The binder covers a helix, the neighbouring strands and a terminal loop of its target, an SDR family NAD(P)-dependent oxidoreductase from Nostocales (possibly just one domain of it). All structures and binding outcomes here are computed, and none is measured.

Target sequence: MNHTLKNKRALITGGSRGIGAAIVKRLASVGADIALTYTSSPNQANEVVQAAEALGVQALAIQTGHKSFY

Starting antibody Fv: VH: QVQLQETGGGLVQPGGSMKISCVTSGFFAGLAAVSWVRQSPGKGLEWVAEILNKLDGKTTYYAPSVKGRFTVSRDDSQNMVYLQMNNLRAEDTGIYYCAQLQNTFYYMRYWGQGTTVTVSS VL: DIVLTQTPLTLPVSPGQRATISCRASQSVDYDGDSYMNWYQQKPGQPPKLLVHANTRRKSGVPARFSGSGSGTDFTLTIHPVEPEDFATYYCQQGPEGPLTFGGGTKLEIK

The two are predicted to dock like this:
């Protein structure tokens, strides 16, 4: 695995879908830790986080426009 | 590597106050939500409080059992989360964990080792 | 509040056997077709450790012998085959319906 971005961190807006998800996975594949934002699909965001973690990096999903059931 | 560490626990009398701290590392500053969860023999695991990340305005939430008595806050420049506990009661006794909350399915992915708070005469 | 009831409280099994731990919620924890049920393992003197999130998704590094299943109000964690390192207490936890709540735990013991 080529980790040319080890110890780098990236914030990817709209990272749970489409081009954003592809960017997250690509950056994770070269060693970057990832924060991504999503608006409406926690399942898609969770899948992208899990995919990034499987590549050996830290990943975090942040819901923008957050709704709380509390 | 994400790590959390609690400090500040100890013995306190009923009606007293105590502030405990959570040092976080390996996170993007201010971007992770943090939960406090306590554990006791009588009540098991009990979610206590949560503070959201700075993108969500650092919104705070509290369990009914502590609302009005406990305050959670964060200082992202120092990677610290705090729990101020006032008017403590015997039932507040337990091990207090801070944990990173992943909001997608509301799970605690990384946990600290815990700090013990004992409320007793 | 959503109450999570775990059964059994204590589950004696021998290594190599199958363990099935039940978690029943007082109301559905499904939202938009997804189950907000998570599972943790705790050994004495340690914090809880995430095993499964979103009902069926194992955390990275968790062996395939752990599996979560169920929907609505009825969920299970299955361990098959049970290994010596799996003797611990297991907790279920429900997600967004506030407050977040945990089950009372199931202690997996050597038979």
């Amino acid at each position: 695995m080529n980790h040319t971005l080890k110890n780098k961190r990236a914030l990817i807006t709209g990272g749970s879908r489409g081009i954003g998800a592809a960017i997250v996975k690509r950056l994770a594949s070269v060693g970057a830790d990832i924060a991504l934002t999503y608006t409406s699909s926690p399942n898609q965001a969770n899948e992208v986080v899990q995919a990034a973690e499987a590549l050996g990096v830290q990943a975090l999903a942040i819901q923008t426009g957050h709704k709380s059931f509390y | 590597q994400v790590q959390l560490q609690e400090t500040g626990g100890g013995l306190v009398q009923p009606g007293g106050s105590m502030k405990i701290s959570c040092v976080t590392s390996g996170f993007f500053a201010g971007l992770a939500a943090v939960s406090w969860v306590r554990q006791s023999p009588g009540k098991g695991l009990e979610w206590v409080a949560e503070i959201l990340n700075k993108l969500d305005g650092k919104t705070t939430y509290y369990a009914p059992s502590v609302k009005g008595r406990f305050t959670v806050s964060r200082d992202d420049s120092q990677n610290m989360v705090y729990l101020q506990m006032n008017n403590l009661r015997a039932e507040d006794t337990g091990i207090y964990y801070c944990a990173q909350l992943q909001n997608t399915f509301y799970y605690m992915r990384y946990w600290g080792q815990g700090t013990t708070v004992t409320v007793s005469s | 509040d959503i109450v999570l009831t775990q059964t059994p409280l204590t589950l004696p099994v021998s290594p190599g056997q199958r363990a099935t731990i039940s978690c029943r919620a007082s109301q559905s924890v499904d939202y938009d077709g997804d189950s907000y049920m998570n599972w943790y393992q705790q050994k004495p003197g340690q914090p809880p450790k995430l095993l499964v999130h979103a009902n069926t998704r194992r955390k990275s590094g968790v062996p395939a012998r752990f599996s979560g299943s169920g929907s609505g109000t009825d969920f299970t964690l299955t361990i098959h085959p049970v290994e010596p390192e799996d003797f611990a207490t297991y907790y279920c936890q429900q997600g967004p319906e506030g407050p977040l709540t945990f089950g009372g735990g199931t202690k997996l013991e050597i038979k």

Binder residues carry H: for the heavy chain or L: for the light chain, while target residues have no prefix. Numbering is sequential along each chain. Each design edits the working design, the best so far, and only improvements are carried forward.

Up, down, or flat: predicted binding after L:E97N?

Prediction: Flat. Glutamate and asparagine alike only graze F69 from CDR-L3, so the charge seems to matter little. Elsewhere, H:Y110 loses its hydrogen bond to Q58 at no evident cost.

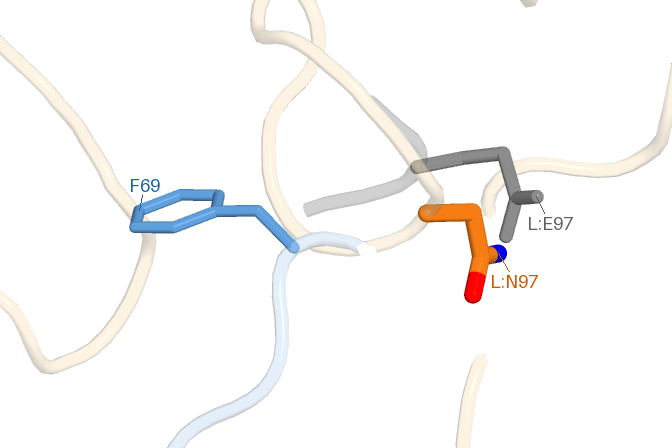
L:E97N beside F69, with the old side chain in gray, the new one in orange and target residues in blue. Throughout, dashed lines are the polar contacts of just the one model drawn; only those that persist from model to model count as bonds in the text.

Would H:Y106L with H:Y107V make the binder better?

Prediction: Probably not; it looks far worse. In CDR-H3, H:Y106 rests against Y70, and H:Y107 touches and hydrogen-bonds to N46. With smaller aliphatic side chains, the binder cannot be placed reliably. Losing the rings and the bond may be why, though neither edit is isolated here.

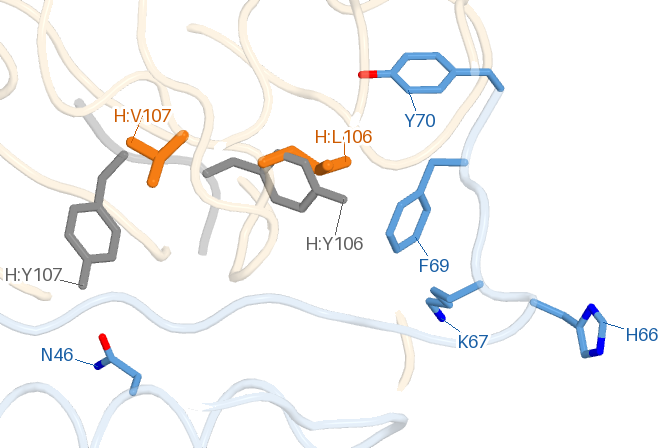
H:Y106L and H:Y107V with N46, K67, F69 and Y70.

Is the binder expected to be worse than the working design after H:D56N?

Prediction: No, it should bind better, and the edit is kept. The CDR-H2 aspartate only skims I62 and Q63, whereas asparagine hydrogen-bonds to the backbone of Q63. An amide can donate a hydrogen bond where a carboxylate cannot, which plausibly explains the gain.

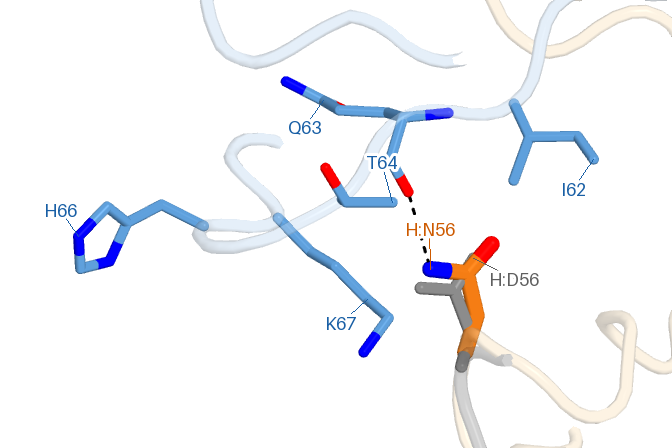
H:D56N near I62, Q63 and T64.

Does predicted binding go up, go down or stay flat after H:F27D with L:R58Y?

Prediction: Down, by a lot. Beforehand, H:F27 in CDR-H1 makes only glancing contact with R9, and L:R58 in CDR-L2 hydrogen-bonds to Q50 through its own backbone. Afterwards, the binder's position is uncertain. These modest contacts do not explain so large a fall, and either edit could be responsible.

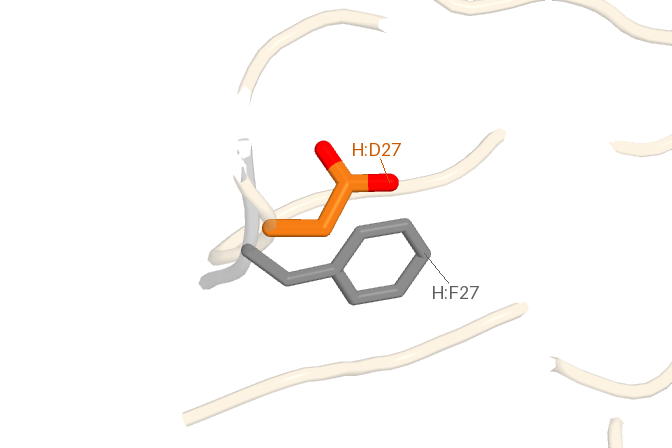
H:F27D, with no target residue close enough to draw.

Would H:F105Y improve the binder?

Prediction: Probably not; it looks worse. Either ring at this CDR-H3 position lies against P42, N43 and N46, and tyrosine adds a hydrogen bond to the backbone of N43. However, packing is lost between H:Y107 and N46, L:D34 and N43, and L:R57 and E47. Accommodating the hydroxyl may cost the neighbours more than the bond returns.

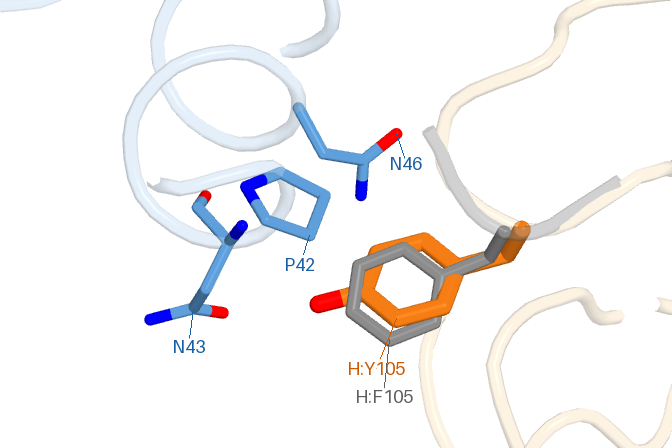
H:F105Y with P42, N43 and N46.

Does H:L31G leave a worse binder than the working design?

Prediction: Yes, modelled binding is weaker. The CDR-H1 leucine sits against I62, while glycine merely brushes L60, and new packing of H:A32 on L60 does not compensate. Lost hydrophobic contact and a floppier loop are both plausible causes.

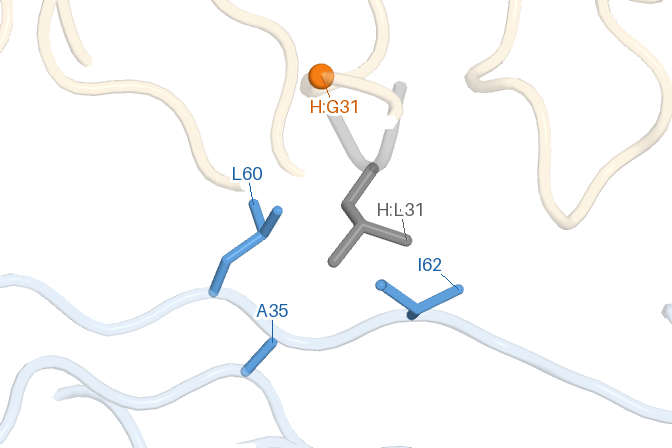
H:L31G near A35, L60 and I62.

Up, down, or flat: predicted binding after H:L55I with H:N103Q?

Prediction: Up, and both edits are kept. In CDR-H2, isoleucine retains leucine's contact with I62. In CDR-H3, asparagine only grazes Y38, while the longer glutamine also reaches lightly to A61, I62, Q63 and K67. Nearby, H:Q102 gains a hydrogen bond to the backbone of A61, and H:T104 gains packing on A45. The loop may be better seated, but neither edit can take sole credit.

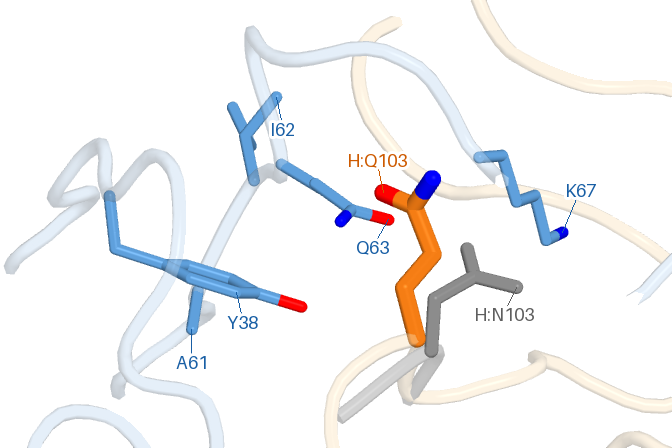
H:N103Q with Y38, A61, I62, Q63 and K67.

Would H:I55A with L:S60H make the binder better?

Prediction: Probably not; it looks unchanged. Alanine gives up the contact with I62. In CDR-L2, histidine lies against E53 and A54, where serine hardly reaches E53. A loss and a gain may cancel, or both may be unimportant.

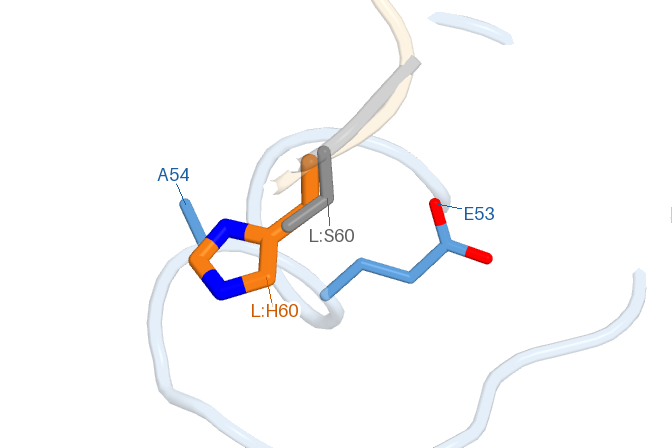
L:S60H beside E53 and A54.

Is the binder expected to be worse than the working design after H:T104I?

Prediction: Yes, it should bind worse. This CDR-H3 threonine nestles among Y38, P42, A45 and N46, hydrogen-bonding to N46 and, through its backbone, to Y38. Isoleucine keeps the packing and adds A61, but both bonds disappear, as does the one from H:Y107 to N46. The site appears to value polar pairing over extra hydrophobic surface.

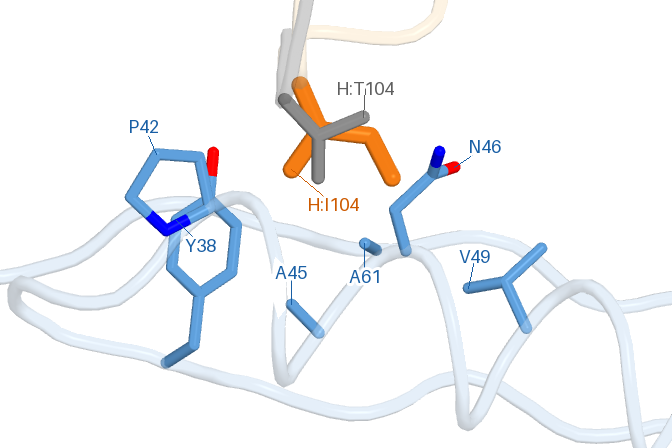
H:T104I among Y38, P42, A45, N46 and A61.

Up, down, or flat: computed binding after H:T104S with H:Y110R?

Prediction: Sharply down. Serine keeps the backbone bond to Y38 but loses the bond to N46 and the packing on Y38 and A45. At the end of CDR-H3, tyrosine hydrogen-bonds to Q58, whereas arginine finds no lasting partner. Threonine's methyl may help position its hydroxyl, though the arginine could also account for the drop.

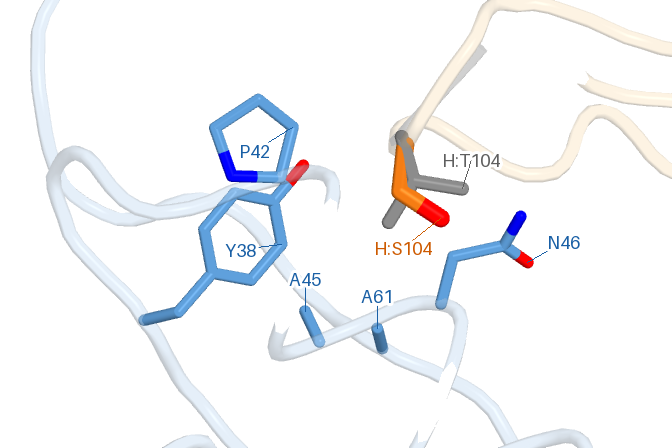
H:T104S with Y38, P42, A45 and N46.

Would H:F28R with H:Y107M improve the binder?

Prediction: Probably not; it looks worse. The CDR-H1 phenylalanine covers D33, I34, A35 and L60, while arginine only skims the like-charged R9. Methionine scarcely reaches N46 and lacks tyrosine's hydrogen bond to it. Either loss could matter.

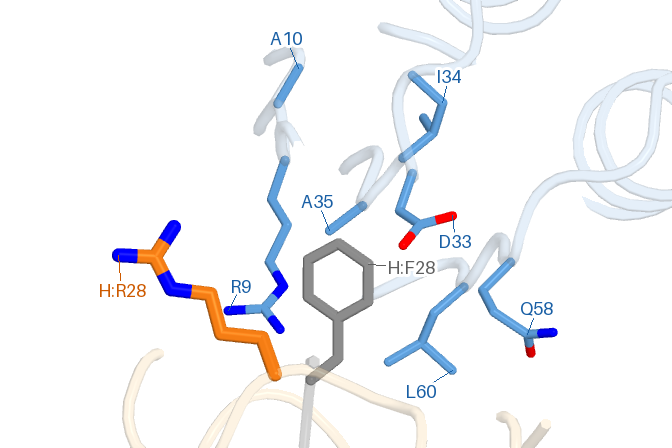
H:F28R near R9, D33, I34, A35 and L60.

Does H:F28R with H:F105Y leave a worse binder than the working design?

Prediction: Yes, computed binding is weaker. Arginine now rests against R9 but again abandons the phenylalanine's strand patch. Tyrosine again bonds to the backbone of N43 while light-chain packing on N43 and E47 is lost. Since H:F105Y is unfavorable alone, the arginine's share is unclear.

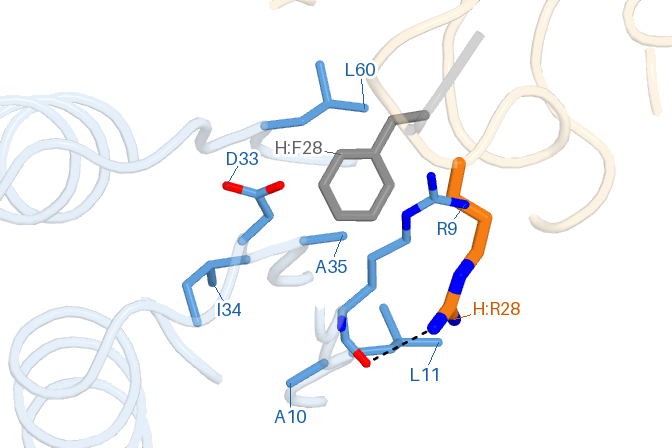
H:F28R with R9, L11, D33, I34 and A35.

Up, down, or flat: predicted binding after H:Q102Y?

Prediction: Down. Both side chains at this CDR-H3 position touch A61 and hydrogen-bond to its backbone, and tyrosine adds contact with L60. H:T104, however, loses its packing on A45 and N46 and its bond to N46, despite gaining one to Y38. The bulky ring may nudge the loop away from the helix.

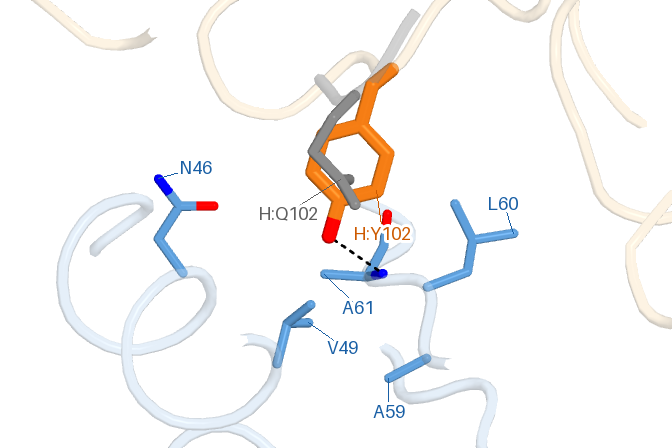
H:Q102Y near N46, L60 and A61.

Would H:T104L make the binder better?

Prediction: Probably not; it looks worse. Leucine extends threonine's packing to V49 and A61 but forfeits the hydrogen bonds to Y38 and N46, and H:Y107 loses its bond to N46 too. As with isoleucine, added bulk seems a poor trade for these polar links.

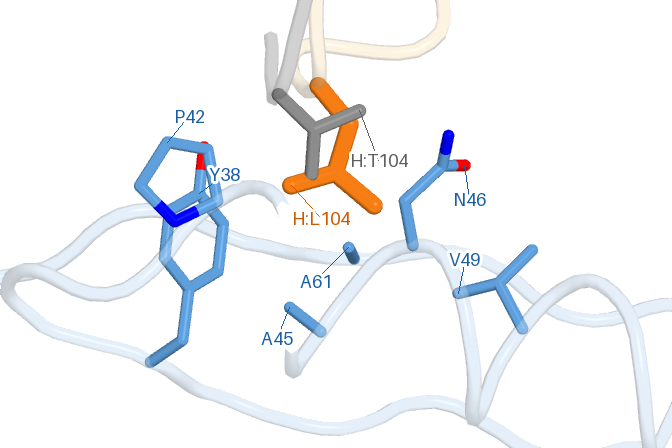
H:T104L among Y38, N46, V49 and A61.

Is the binder expected to be worse than the working design after H:Y106I?

Prediction: No, it should bind about the same. Tyrosine leans on K67 and Y70, while isoleucine holds no stable contact, and L:H53 picks up packing on Q50. The ring looks dispensable, which hints that the fall with H:Y106L and H:Y107V owes more to H:Y107V or to the combination.

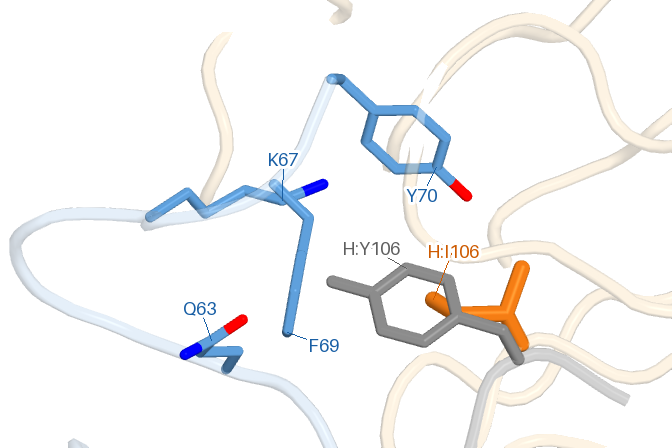
H:Y106I with Q63, K67, F69 and Y70.

Up, down, or flat: modelled binding after H:A32W?

Prediction: Up, and the edit is kept. The CDR-H1 alanine hardly reaches L60, whereas tryptophan packs against it. Covering this hydrophobic strand residue with a broad ring probably explains the gain, even though H:F28 loses contact with D33.

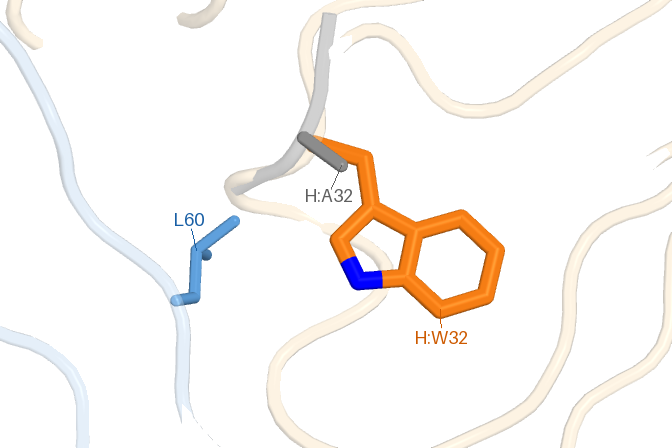
H:A32W beside L60.

The best design overall carries H:A32W, H:L55I, H:D56N and H:N103Q. It is predicted to bind far better than the start, with moderate confidence in its modelled interface.

Final sequence: VH: QVQLQETGGGLVQPGGSMKISCVTSGFFAGLWAVSWVRQSPGKGLEWVAEILNKINGKTTYYAPSVKGRFTVSRDDSQNMVYLQMNNLRAEDTGIYYCAQLQQTFYYMRYWGQGTTVTVSS VL: DIVLTQTPLTLPVSPGQRATISCRASQSVDYDGDSYMNWYQQKPGQPPKLLVHANTRRKSGVPARFSGSGSGTDFTLTIHPVEPEDFATYYCQQGPEGPLTFGGGTKLEIK

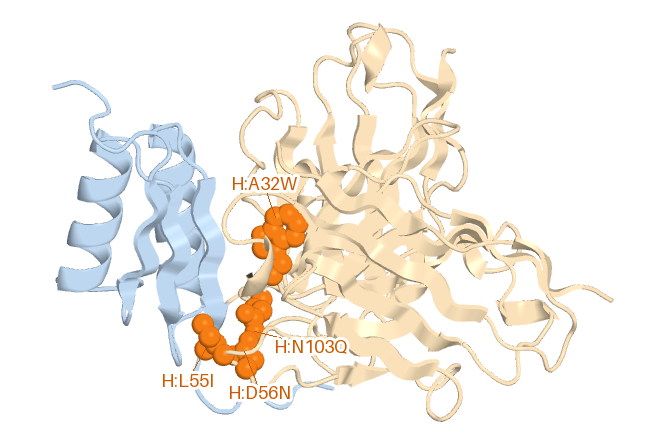
The whole final complex, with the target in pale blue, the binder in pale orange and side chains that differ from the start as orange spheres.

What does this target want from a binder?

At the helix, the predictions favor a close, partly polar fit around N46. That means threonine at H:104, phenylalanine at H:105 and probably tyrosine at H:107, which is only changed in paired edits. Salt bridges from L:R57 to E47 and from H:R109 to E53 flank this core, though neither binder residue is edited.

Along the strands, they favor hydrophobic cover: tryptophan at H:32 over L60, leucine at H:31 against I62, and probably phenylalanine at H:28 over I34 and A35. The exposed backbone of A61 and Q63 suits amides, namely glutamine at H:102 and asparagine at H:56. Glutamine at H:103 is supported only jointly with isoleucine at H:55. Near the terminal loop, L:97 and H:106 appear more tolerant.

The predictions argue against larger aliphatic residues at H:104, tyrosine at H:102 or H:105, and glycine at H:31. New charges at H:27, H:28 and H:110 are suspect, though each comes with another edit. Added contact tends to be a poor bargain when it disturbs the network around N46.